# Mutating a minibinder against 3-hydroxyacyl-ACP dehydratase

The target is 3-hydroxyacyl-ACP dehydratase from Vibrio taketomensis.

Target sequence: MIRQLPLVTQVTRDEQICTLSMLIQPTLKYFRGHFDEFPILPGVVQLDWALHYAQDVFEQSFELCGMEVVKYQCPISPNTELLLELVWYRELNKLSFRYFDSQVSYSQGKVKLK

Starting binder sequence: MSLLYFLELSKEEKEEIKKKFIELMDSSGDTPEEIRKKERDIIELLEKYMPKEDAKGIIALLSSAVDQFIENGKKKESLESFYDIFFYF

Every structure and binding outcome here comes from prediction rather than measurement.

## S28→E and I85→M

What happens with S28→E in a binder loop and I85→M in helix 5?

Prediction: The pair is computed to be favorable and is carried forward. Like the isoleucine, M85 rests against target Y72 and shares a backbone hydrogen bond with target G43. Position 28 makes no lasting contact, and binder K11 leaves target H34. Flexible methionine may fit more easily, but neither mutation is tested alone.

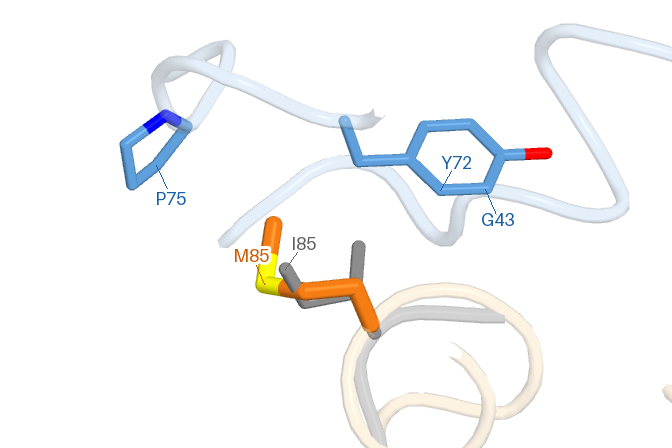
I85→M, with the old side chain in gray, the new one in orange, and target G43, Y72 and P75 in blue. Here and below, any dashes link polar atoms that lie close in one sampled model; the text follows the consensus of the predictions, so the two can differ.

## M1→V

How does M1→V, at the binder's N-terminus, fare?

Prediction: It comes out behind the best design so far. The methionine lies against target L64, while valine finds no stable partner, perhaps because it is too short. Binder F86 also loses target M67.

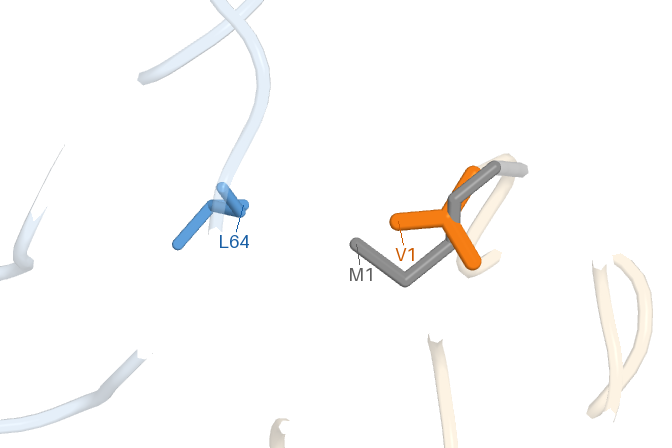
Binder M1→V beside target L64.

## L3→Q and F86→Y

What follows from L3→Q in helix 1 and F86→Y in helix 5?

Prediction: The variant is a far poorer predicted binder and cannot be placed reliably on the target. Beforehand, L3 touches target V44, L47 and D48, and F86 touches target G43, V44, M67 and Y72. Both mutations bring polar groups to largely greasy surfaces, so either could be responsible.

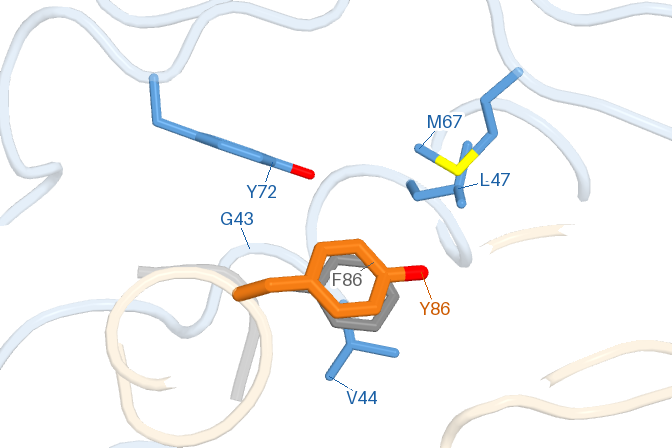
F86→Y with target G43, V44, L47, M67 and Y72.

## L4→M and L61→W

What about L4→M in helix 1 together with L61→W in helix 4?

Prediction: This is predicted to be severely damaging, and the binding mode becomes uncertain. The original L4 meets target M1, R3 and D48, while L61 sits against target L64, G66 and M67. Tryptophan may be too bulky there, though L4→M could also contribute.

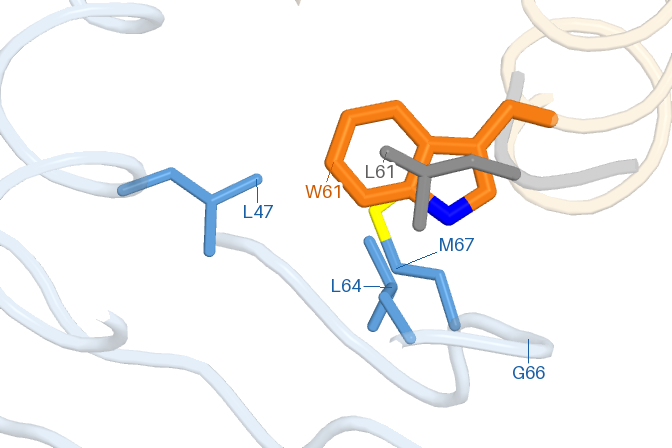
L61→W with target L47, L64, G66 and M67.

## L62→F

Does L62→F in helix 4 make a difference?

Prediction: It is inferior by the score. Phenylalanine settles against target M67, which leucine only grazes, but binder F86 loses that same residue and binder L3 loses target D48. The new contact seems to come at the expense of existing ones.

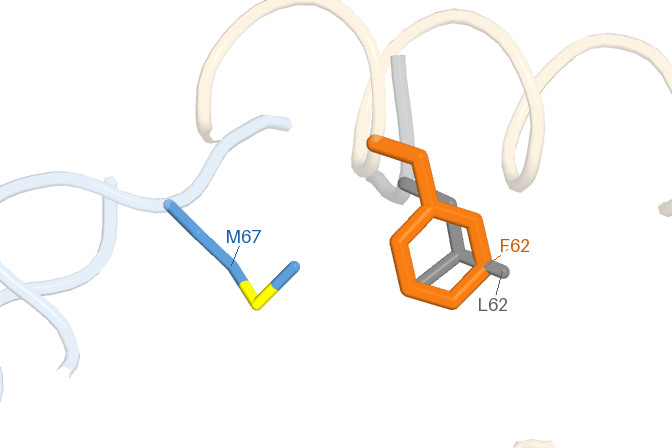
L62→F next to target M67.

## Y5→L and L7→V

How does the design respond to Y5→L and L7→V, both in helix 1?

Prediction: The combination is computed to be unfavorable. Position 5 stays out of the interface, while position 7 keeps target Y30 and trades target V45 for target M1. Binder L4 picks up V45, but binder L3 and F86 lose target D48 and M67, respectively. Valine's shorter reach and weaker preference for helices may matter, although Y5→L cannot be excluded.

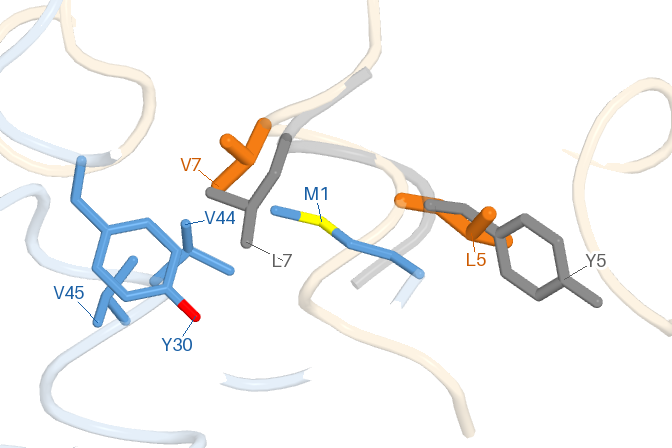
L7→V and Y5→L with target M1, Y30, V44 and V45.

## E8→A and A60→Q

What do E8→A in helix 1 and A60→Q in helix 4 do together?

Prediction: They come out behind, with no dependable model of the complex. Before the change, E8 leans on target M1 and A60 just brushes target C65. Trimming position 8 may remove useful packing, but the two effects cannot be separated here.

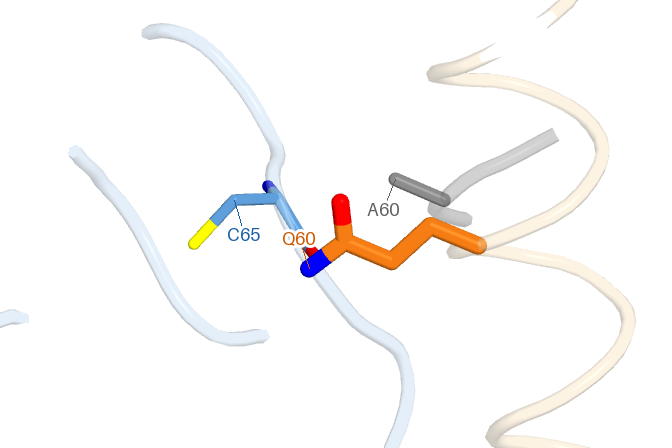
A60→Q near target C65.

## F89→S

What is the effect of F89→S at the binder's C-terminus?

Prediction: It is predicted to be advantageous, giving a new best design so far. The phenylalanine has no consistent partner in this arrangement, whereas serine lightly touches target H34. Replacing an unengaged hydrophobic ring with a small polar group may explain the gain.

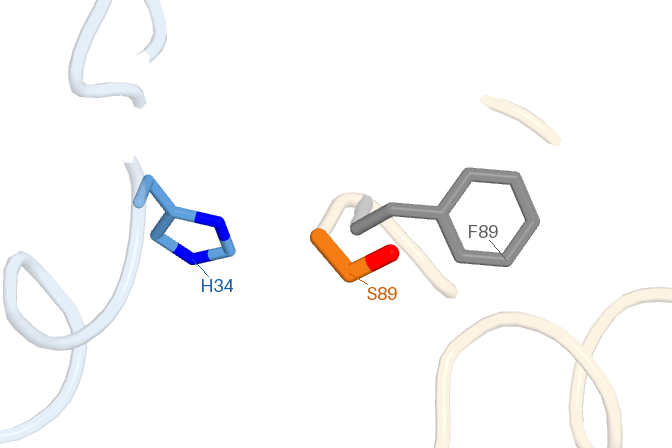
F89→S near target H34.

## R40→Q

Does R40→Q in helix 3 matter?

Prediction: It is computed to be about neutral, and R40 stays. Neither side chain engages the target, which may be why removing the charge changes so little.

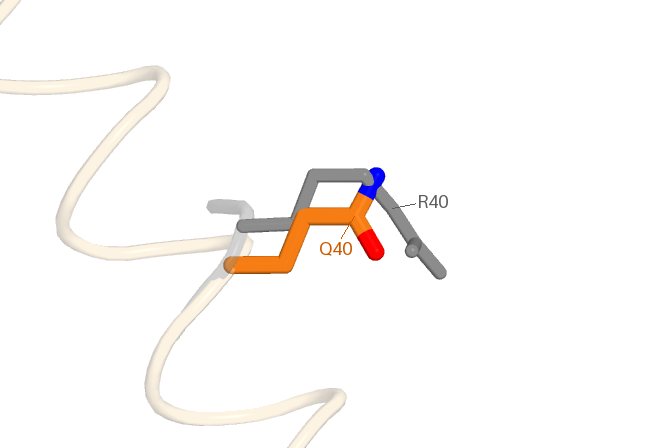
R40→Q, with no target residue close enough to draw.

## E13→K and S89→F

What happens when E13→K in helix 2 accompanies S89→F, which restores the terminal ring?

Prediction: The variant comes out far ahead, and both mutations are kept. The binder shifts on the target, and F89 now lies against target I40 and P42. Binder L3 gains target L64 and a backbone hydrogen bond to target D48, and binder L4 gains target Y30. In exchange, binder L7, L61 and F82 lose target V45, G66 and M67, respectively.

The ring plausibly helps once it has a hydrophobic surface to cover. Position 13 has no lasting target contact, yet its charge reversal is the only difference from the earlier best design carrying F89, so K13 may encourage the shift indirectly.

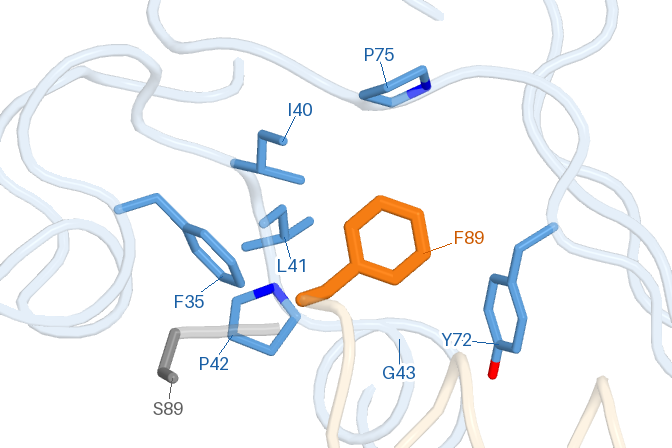
S89→F, with the old binder laid onto the new pose, among target residues including I40, P42, Y72 and P75.

## Y88→R

How does Y88→R in helix 5 compare?

Prediction: It is far inferior by the score. Y88 has no stable target contact at this stage, and arginine only skims target I40, L41 and P42. Binder S81 loses target V70, and binder M85 loses target L47. A charge beside this nonpolar loop may unsettle the helix's packing.

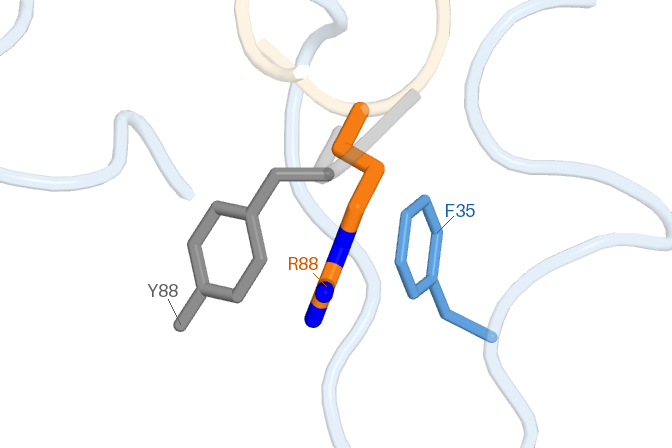
Y88→R with target F35.

## L46→F

What does L46→F in helix 3 bring?

Prediction: It is computed to be strongly unfavorable. Neither residue sits in the interface, yet contacts rearrange. Binder L7, L61 and F82 regain the partners lost in the shift, while binder L3 loses its hydrogen bond to target D48, L4 loses target V45, and L61 loses target L47. The larger ring may alter how the binder's own helices fit together.

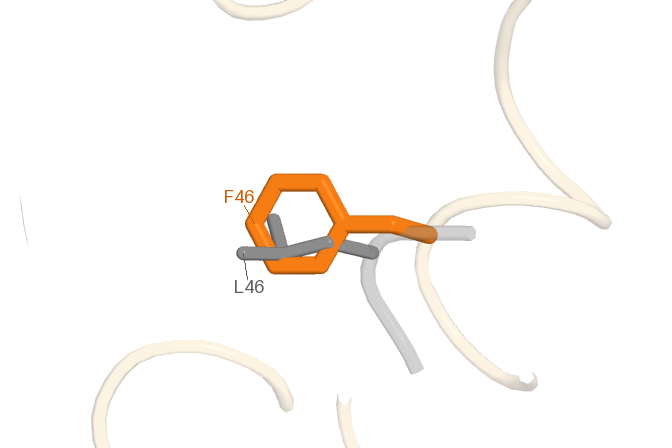
L46→F, with no target residue near enough to show.

## S64→D and F89→L

Where do S64→D in helix 4 and F89→L at the C-terminus leave the design?

Prediction: It falls far behind, and no convincing placement emerges. Binder S64 normally sits against target G66 and hydrogen bonds to the backbone of target M67. Aspartate adds charge and lacks serine's donor hydroxyl, while leucine offers target I40 and P42 less surface than phenylalanine. Either could be costly.

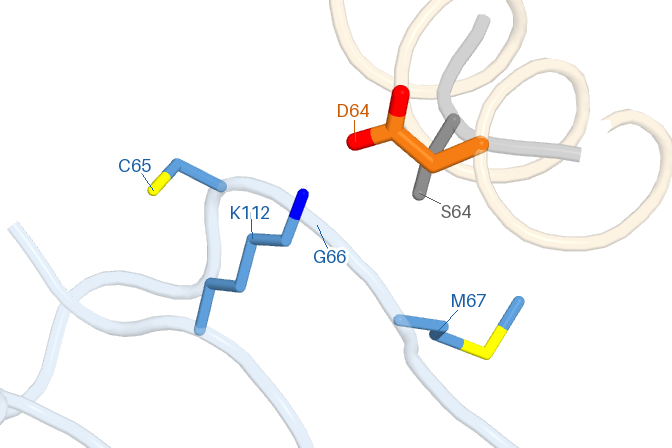
S64→D with target C65, G66, M67 and K112.

## L3→F and L4→I

How do the neighboring helix 1 mutations L3→F and L4→I perform?

Prediction: Together they make a much poorer predicted binder. F3 retains the leucine's partners, but I4 gives up target Y30, V45 and D48, keeping target R3 and adding target M1. The binder's own M1 gains hydrogen bonds to target Q55 and F62, while binder L61 and M85 lose target L47 and V44, respectively. The lost packing may outweigh the gains, though neither mutation is isolated.

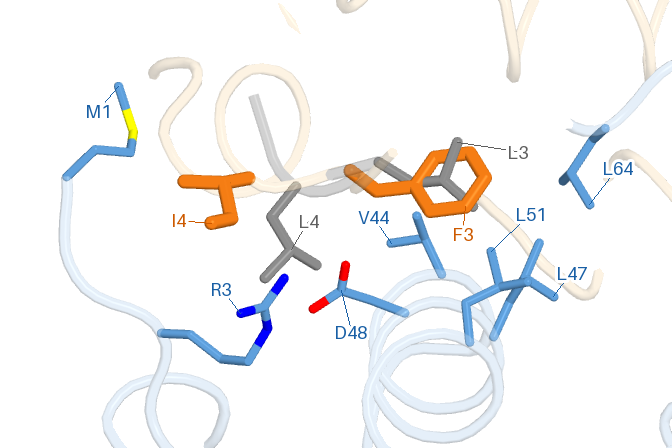
L3→F and L4→I with target M1, R3, V44, L47, D48, L51 and L64.

## L61→F and F89→Y

What comes of L61→F in helix 4 plus F89→Y at the C-terminus?

Prediction: The pair is predicted to be very damaging. F61 keeps target L47, L64 and M67 and adds G66. Y89 keeps target I40, loses P42 and forms a backbone hydrogen bond with G43. Meanwhile, binder L3 loses target V44, L64 and its hydrogen bond to D48, suggesting that one or both larger side chains displace helix 1.

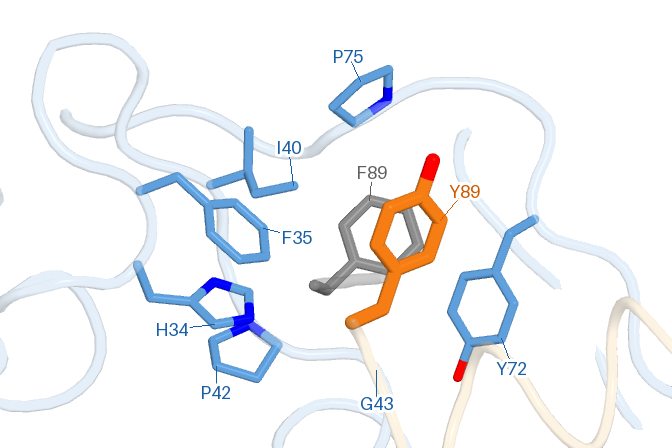
F89→Y among target residues including I40, P42, G43 and Y72.

## E77→D and S78→A

Do E77→D and S78→A in helix 5 change anything?

Prediction: The variant is superior by the score and becomes the best design so far. Position 77 remains unengaged, and A78 makes a glancing contact with target M67 that serine lacks. Binder M1, L4 and L7 gain target L51, M1 and P42, respectively, while binder Q68 loses a hydrogen bond to the backbone of target E68. Alanine may steady the helix, but the credit belongs to the pair.

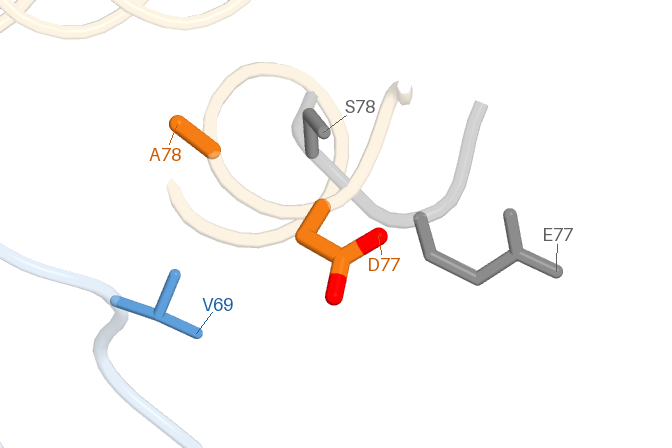
S78→A and E77→D with target V69.

## E8→F

What if helix 1 takes E8→F?

Prediction: It is predicted to be tolerated, with no clear gain, so E8 stays. The ring keeps target M1 and also reaches target K29 and Y30. That may be offset by binder S2 losing its hydrogen bond to target D48 and binder L4 losing target M1.

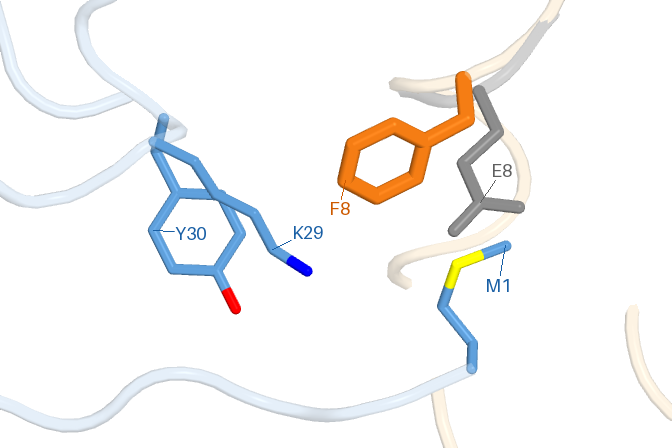
E8→F with target M1, K29 and Y30.

## A60→Q and D77→T

How does A60→Q in helix 4 fare alongside D77→T in helix 5?

Prediction: The variant comes out about level and is not adopted. Glutamine keeps alanine's contact with target C65 and adds target L64, while position 77 stays unengaged. This hints that E8→A drives the earlier setback involving A60→Q, although the surrounding design differs.

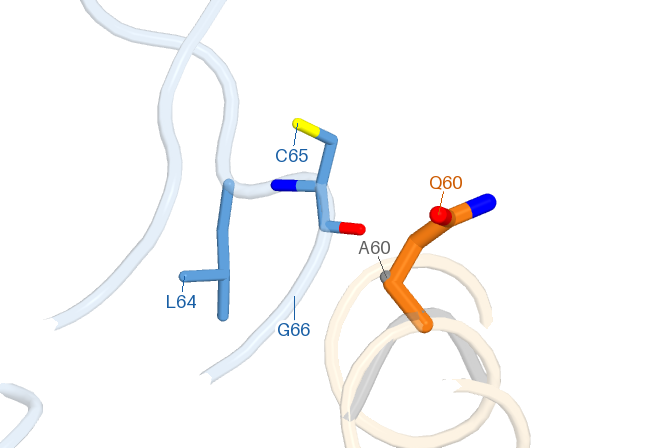
A60→Q with target L64, C65 and G66.

## T31→S and D54→E

What results from T31→S in a loop and D54→E in helix 4?

Prediction: Computed binding is essentially unchanged, and neither mutation is kept. Both swaps are conservative, and neither position holds on to the target before or after.

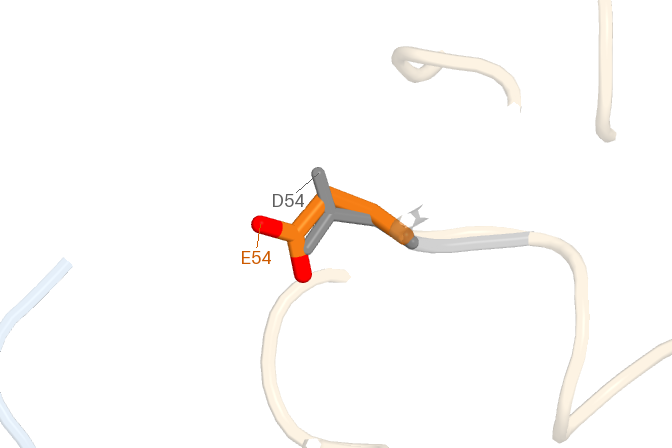
D54→E, with no target residue within drawing range.

## The overall best design

The best design carries E13→K, S28→E, E77→D, S78→A and I85→M, and is a far better predicted binder than the start, with a confidently modelled interface.

Its sequence: MSLLYFLELSKEKKEEIKKKFIELMDSEGDTPEEIRKKERDIIELLEKYMPKEDAKGIIALLSSAVDQFIENGKKKDALESFYDMFFYF

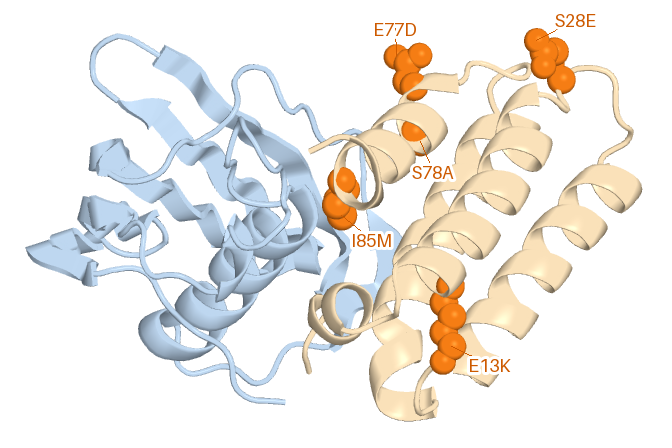
The whole final complex, with the target in pale blue, the binder in pale orange, and side chains that differ from the start as orange spheres.

## What this target wants from a binder

The predictions favor closely fitted hydrophobic side chains on helices 1, 4 and 5. Binder leucines 3, 4 and 7 cover target Y30, P42, V44, V45 and L47, while a long methionine at position 1 reaches target L51 and L64. Binder L61 spans target L47, L64 and M67, and binder M85 lies against target V44, L47, V70 and Y72. Phenylalanine at 89 is favored in the company of K13, and ends up against target Y72 and P75.

Polar contacts frame this modelled packing. Small binder serines at 2, 64 and 81 hydrogen bond to target D48 and the backbones of target M67 and V70, respectively, and binder K56 forms a salt bridge with target E63.

In the binder, the predictions argue against valine at 1, arginine at 88, and phenylalanine at 46 or 62. Paired mutations also counsel caution with aromatics at 61, charge at 64, polarity at 86, and replacing the helix 1 leucines. Above all, they favor preserving the fit across the whole site, since a larger side chain can add a local contact without improving predicted binding.